The starting design is a 79-residue minibinder directed at an NADH dehydrogenase from Rhodovulum, or possibly one domain of it. Nothing here has been assayed: structures and effects on binding are all computed.

Target sequence: MLRILALALSLAISACDSPGPDYAGIPPVRVEVDGSTFAVRRKGLEAQAIRLNREYRKGAMLRAFRAIETATGCAIRPDTLSGDPAMAYARLTCSGP

Starting design: QNYDYKMEEAKIKKNGTVTPVVNDITVTVTVKDGDITVKSDLPIKSVTVERFDEDDTAFVIVIIFEGDAAIIFLEFEDN

A model of the two together, with the target as the first chain:
């Protein structure tokens, strides 16, 4: 009982989506990748993925960049990856406007 | 610059070698005493290695070839 209640409170806290000033005001696309949920924002040819779930498994960084690909429909530029698994950044190569 | 690329995860011991196939390219990654060595049958134009303080991923390795790229998320196993 107490562990179930504590888990519910932790989930509510971990749902924070805080993009920072450069991406503020851009509506996110929400994407799930292998059990991780991301808020992805695109600003021109740049993108940000914020992880919304608490993560205990390895590989969160890879999932963040896959979320960027899925949400934007664009390729990432491999030499532009940065950030951490909770807040990842990449530049994009896109074929459309 | 546009690259044909793939991203893959690879698991390695802190003193070990792994040979993943990424983007149809065989890459050999060796970790020894905190040093990372990357080798491939194709000519490598550049290798970038990043370590993230808050990430349980040990390294992100970006390997640039002619027109292609391989991105390896290298994770440590427990021994």

Binder strands lie across a target helix and its neighbouring loops. Binder Y3, Y5, V62, A69 and I71 gather around target P78, while binder M7 and F73 meet the helix at L62 and F65. Binder F52 rests on target M61, S82 and G83, and binder E75 lies against target K58.

## Candidate 1: F52E

F52E is predicted to improve binding and becomes the current lead. In place of the loop phenylalanine, glutamate hydrogen-bonds to the backbone of target G59 and A60 and contacts G59, M61 and P85. The pose shifts, and binder D53 and D55 form salt bridges with target K58, so the gain may extend beyond the substituted residue.

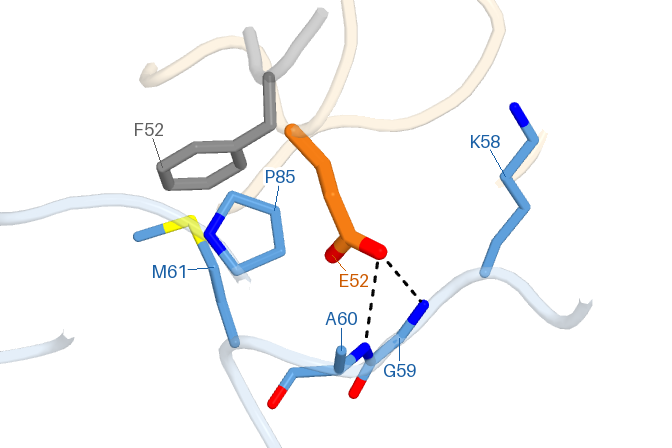
F52E near target K58, G59, A60, M61 and P85, with the old binder overlaid on the new pose (old side chain gray, new orange, target residues blue). These views use one predicted model apiece and draw its polar contacts as dashes; only those that persist from model to model count as bonds in the text.

## Candidate 2: F73Y

With F73Y installed, the design is predicted to be an inferior binder. Tyrosine adds a hydrogen bond to the backbone of target G59 but loses contact with L62, apparently a poor exchange for nonpolar packing.

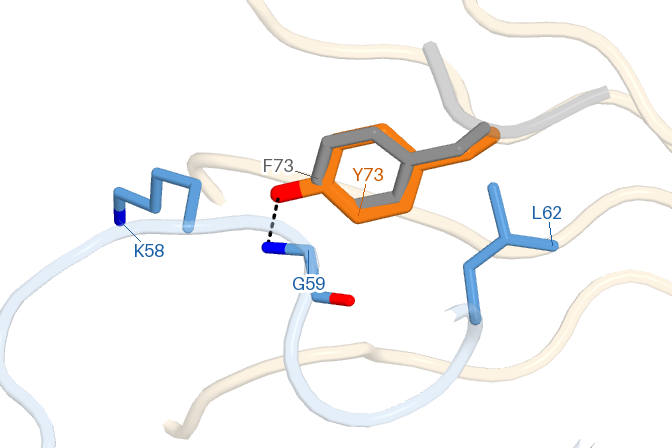
F73Y with target K58, G59 and L62.

## Candidate 3: A69S

Against the current lead, the A69S variant's modelled hold is far looser. Serine still touches target P78, while binder F73 loses target L62. A hydroxyl may be unwelcome beside the proline ring, though the contacts hardly explain so large an effect.

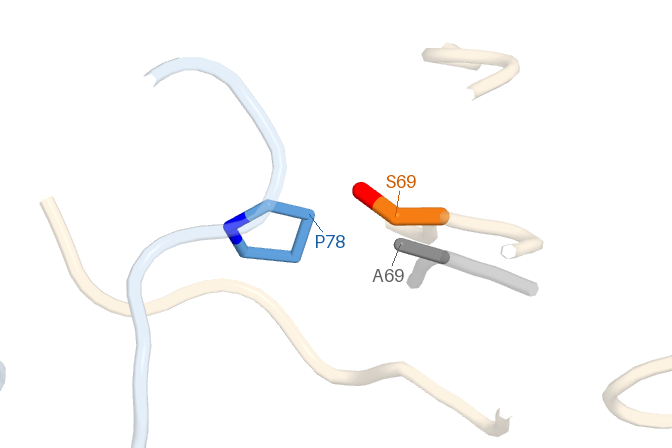
A69S with target P78.

## Candidate 4: Y5H

Y5H weakens predicted binding. Histidine keeps the hydrogen bond to target E69 and contact with I76 and P78, but loses packing against E69 and A75 and the bond to the I76 backbone. The smaller ring probably cannot span this surface.

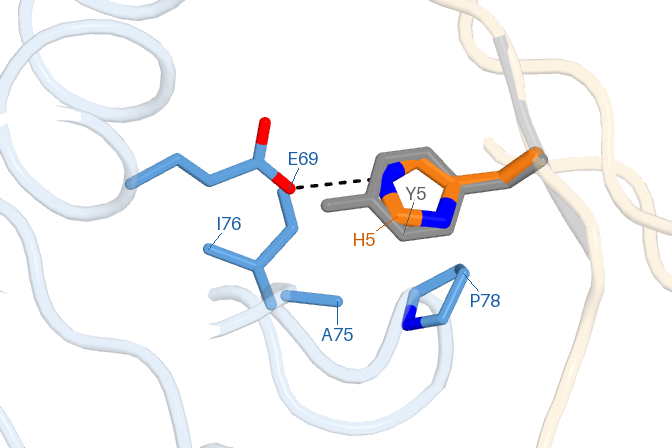
Y5H with target E69, A75, I76 and P78.

## Candidate 5: E75Y

E75Y yields a superior binder in the model and is carried forward. Glutamate contacted only target K58, whereas tyrosine also covers G59 and hydrogen-bonds to its backbone. Binder E52 gives up G59, and binder F73 regains target M61 and F65. An aromatic ring plausibly suits the lysine's aliphatic stem and the exposed glycine backbone.

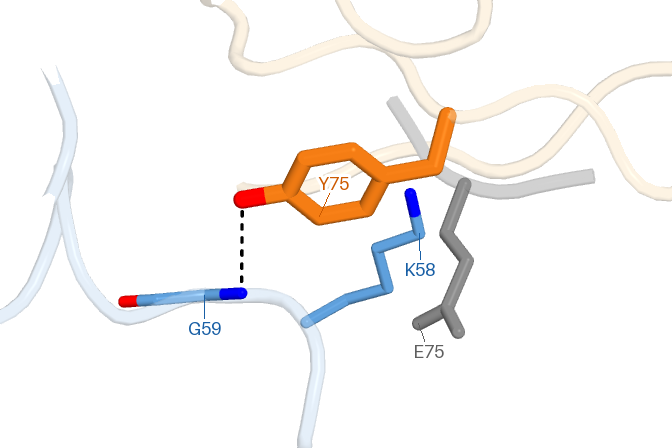
E75Y with target K58 and G59.

## Candidate 6: F73W

The predicted grip of F73W is far looser than the current lead's. Phenylalanine nestles against target M61, L62 and F65, but tryptophan gives no reliable pose. Its larger ring system may not fit.

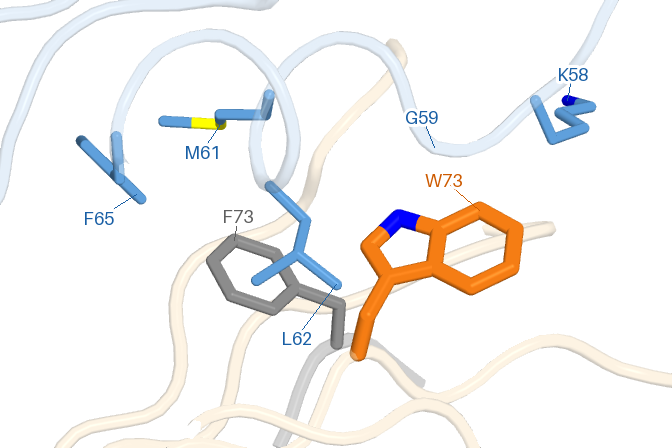
F73W with target K58, G59, M61, L62 and F65.

## Candidate 7: E52S

Computed binding weakens sharply with E52S. Glutamate lies against target M61 and P85, which serine only grazes, suggesting that this loop position needs reach.

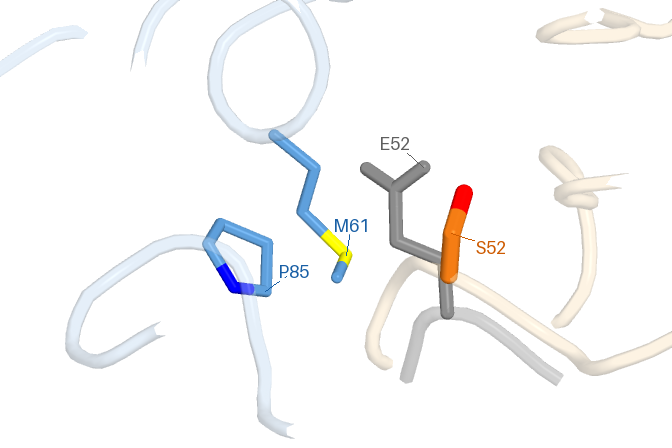
E52S with target M61 and P85.

## Candidate 8: Q1R

With Q1R, the design is expected to bind far less well. The terminal glutamine merely brushes target R77, and arginine makes no stable contact. Repulsion between the arginines is conceivable, but the contacts do not account for the size of the loss.

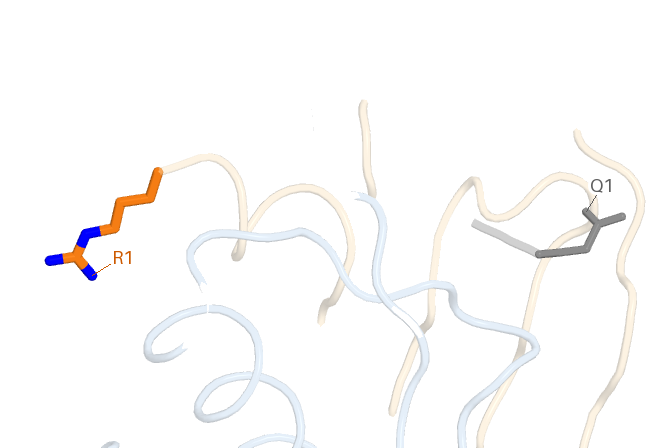
Q1R with the old binder overlaid on the new pose and no target residue near enough to draw.

## Candidate 9: V62L

The V62L variant's predicted hold is looser. Leucine retains valine's contact with target P78 and extends to D79. The added bulk may crowd the proline or bring a nonpolar group too near the carboxylate.

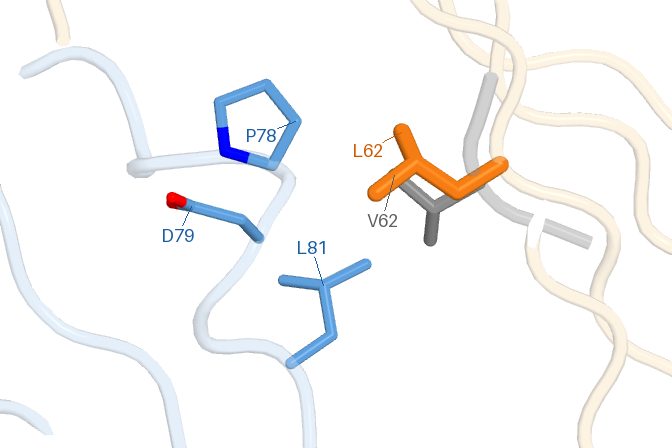
V62L with target P78, D79 and L81.

## Candidate 10: E8Q

E8Q leaves predicted binding essentially unchanged and is not retained. Neither side chain engages the target steadily, so removing this charge appears to matter little.

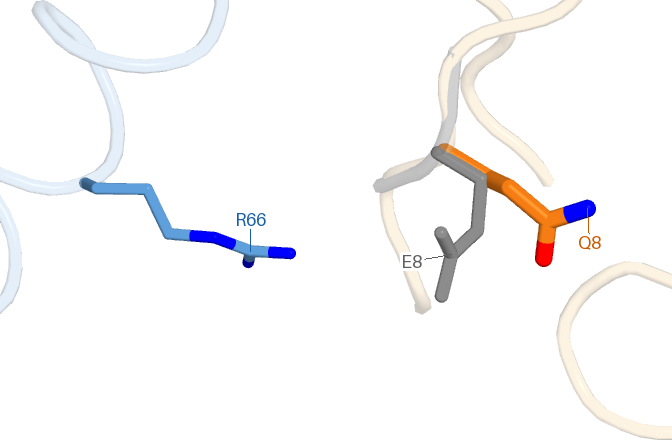
E8Q with target R66.

## Candidate 11: E52G

E52G produces a far inferior binder in the model. Like serine, glycine scarcely reaches target M61 and P85, and it may also make the binder loop more flexible.

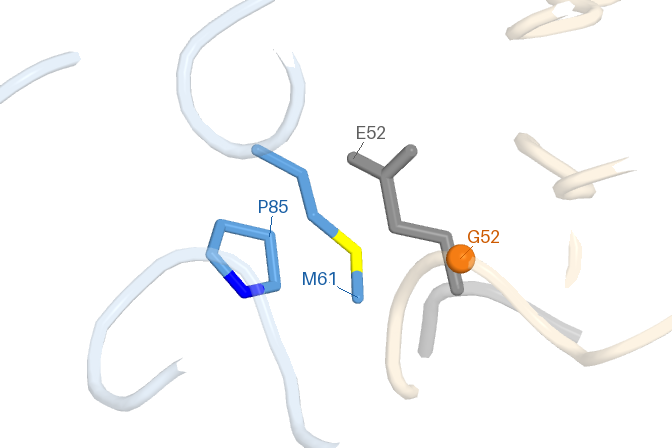
E52G with target M61 and P85.

## Candidate 12: Y3F

The modelled hold of Y3F is about as firm as that of the current lead, which stays in place. Both rings rest on target P78, so the hydroxyl seems dispensable.

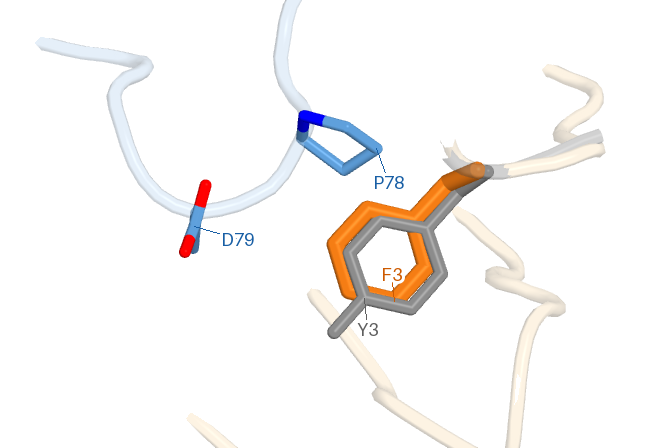
Y3F with target P78 and D79.

## Candidate 13: A69E

A69E weakens predicted binding. Glutamate abandons alanine's contact with target P78. Despite some new contacts elsewhere, binder I71 loses target L81 and binder F73 loses target M61 and L62. As with serine, a polar side chain seems to unsettle the nonpolar packing along this strand.

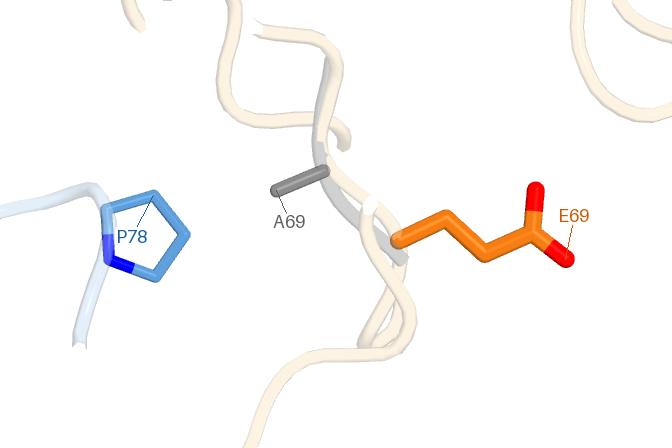
A69E with target P78.

## Candidate 14: F73V

With F73V installed, the design is computed to be a far poorer binder. Valine keeps target L62 but not M61 or F65, and new backbone hydrogen bonds from binder E52 and Y75 do not appear to compensate. Phenylalanine seems the best match in size and polarity among the residues tried here.

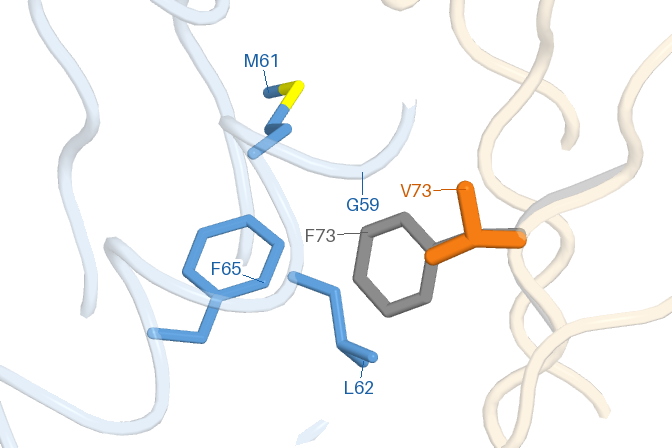
F73V with target G59, M61, L62 and F65.

## Candidate 15: E52M

The predicted hold of E52M is looser than the current lead's. Methionine keeps target M61 but loses P85, and binder T57 loses its hydrogen bond to target K58. The penalty is milder than for serine or glycine, suggesting that length helps but does not replace the carboxylate.

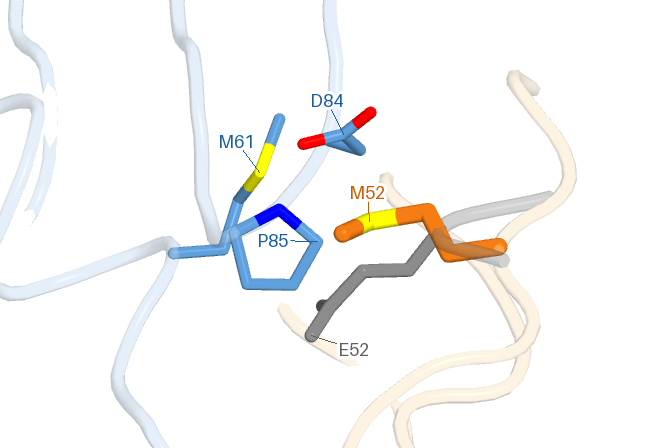
E52M with target M61, D84 and P85.

## Candidate 16: V60Y

V60Y improves predicted binding and becomes the current lead. Valine touched only target M61; tyrosine also packs against L81 and hydrogen-bonds to its backbone. Bridging helix and loop in this way apparently outweighs the loss of the bond between binder Y75 and target G59.

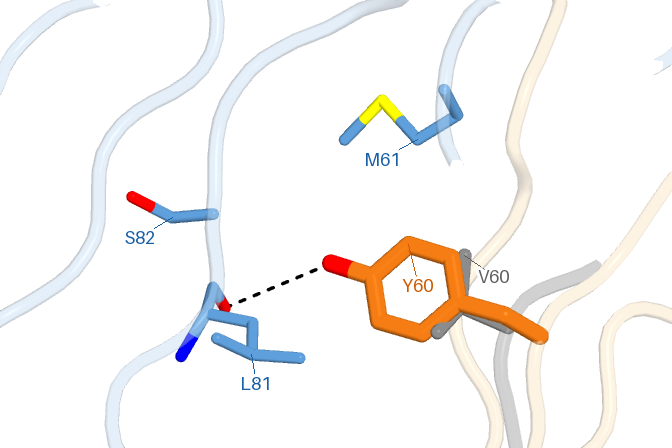
V60Y with target M61, L81 and S82.

## Candidate 17: Y75G

With Y75G, the model predicts a far inferior binder. Glycine loses the ring's contacts with target K58 and G59. Binder Y60 also loses its bond to target L81, and binder A69 and I71 leave target P78, although binder Y3 gains target D79. The tyrosine may therefore steady the wider interface.

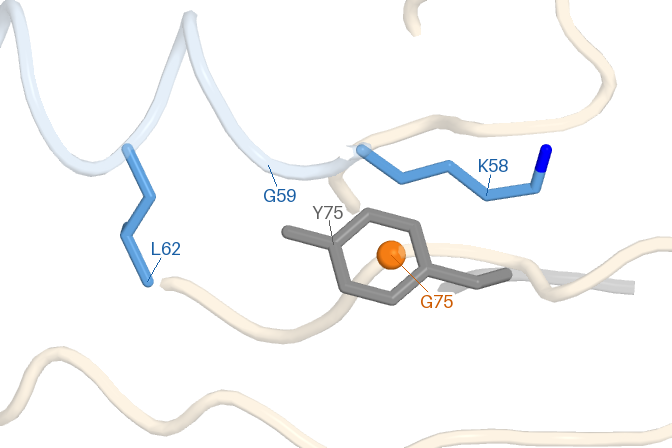
Y75G with target K58, G59 and L62.

## The resulting design

The best design is candidate 16, carrying F52E/V60Y/E75Y. It is predicted to bind far better than the starting design, and its interface is modelled with confidence.

Final design: QNYDYKMEEAKIKKNGTVTPVVNDITVTVTVKDGDITVKSDLPIKSVTVEREDEDDTAFYIVIIFEGDAAIIFLYFEDN

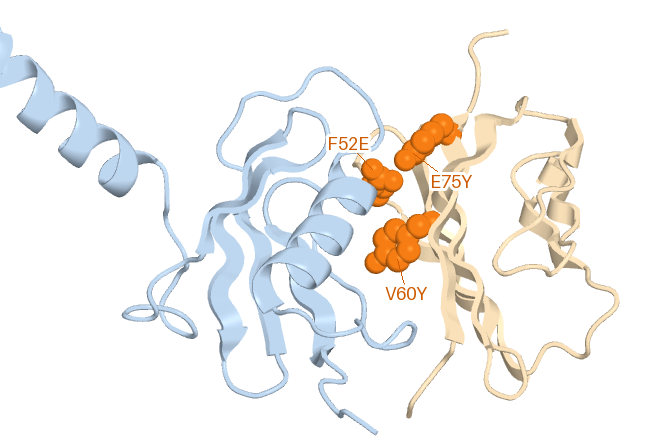
The final complex, with the target pale blue, the binder pale orange and the side chains that differ from the start as orange spheres.

The predictions favor close nonpolar packing on two target patches. Around target P78, they prefer a compact binder A69 and V62 beside I71, accept either tyrosine or phenylalanine at binder position 3, and favor binder Y5 for its hydrogen bonds to target E69 and I76. On the helix, binder F73 covers target M61, L62 and F65, alongside binder M7, which was not varied.

Around these patches, the predictions favor side chains with reach: binder E52 against target M61 and P85, binder Y60 bridging target M61 and L81, and binder Y75 over target K58 and G59. Within the binder, they argue against polar residues at 69, leucine at 62, histidine at 5, arginine at 1, very short side chains at 52 or 75, and making F73 larger, smaller or more polar.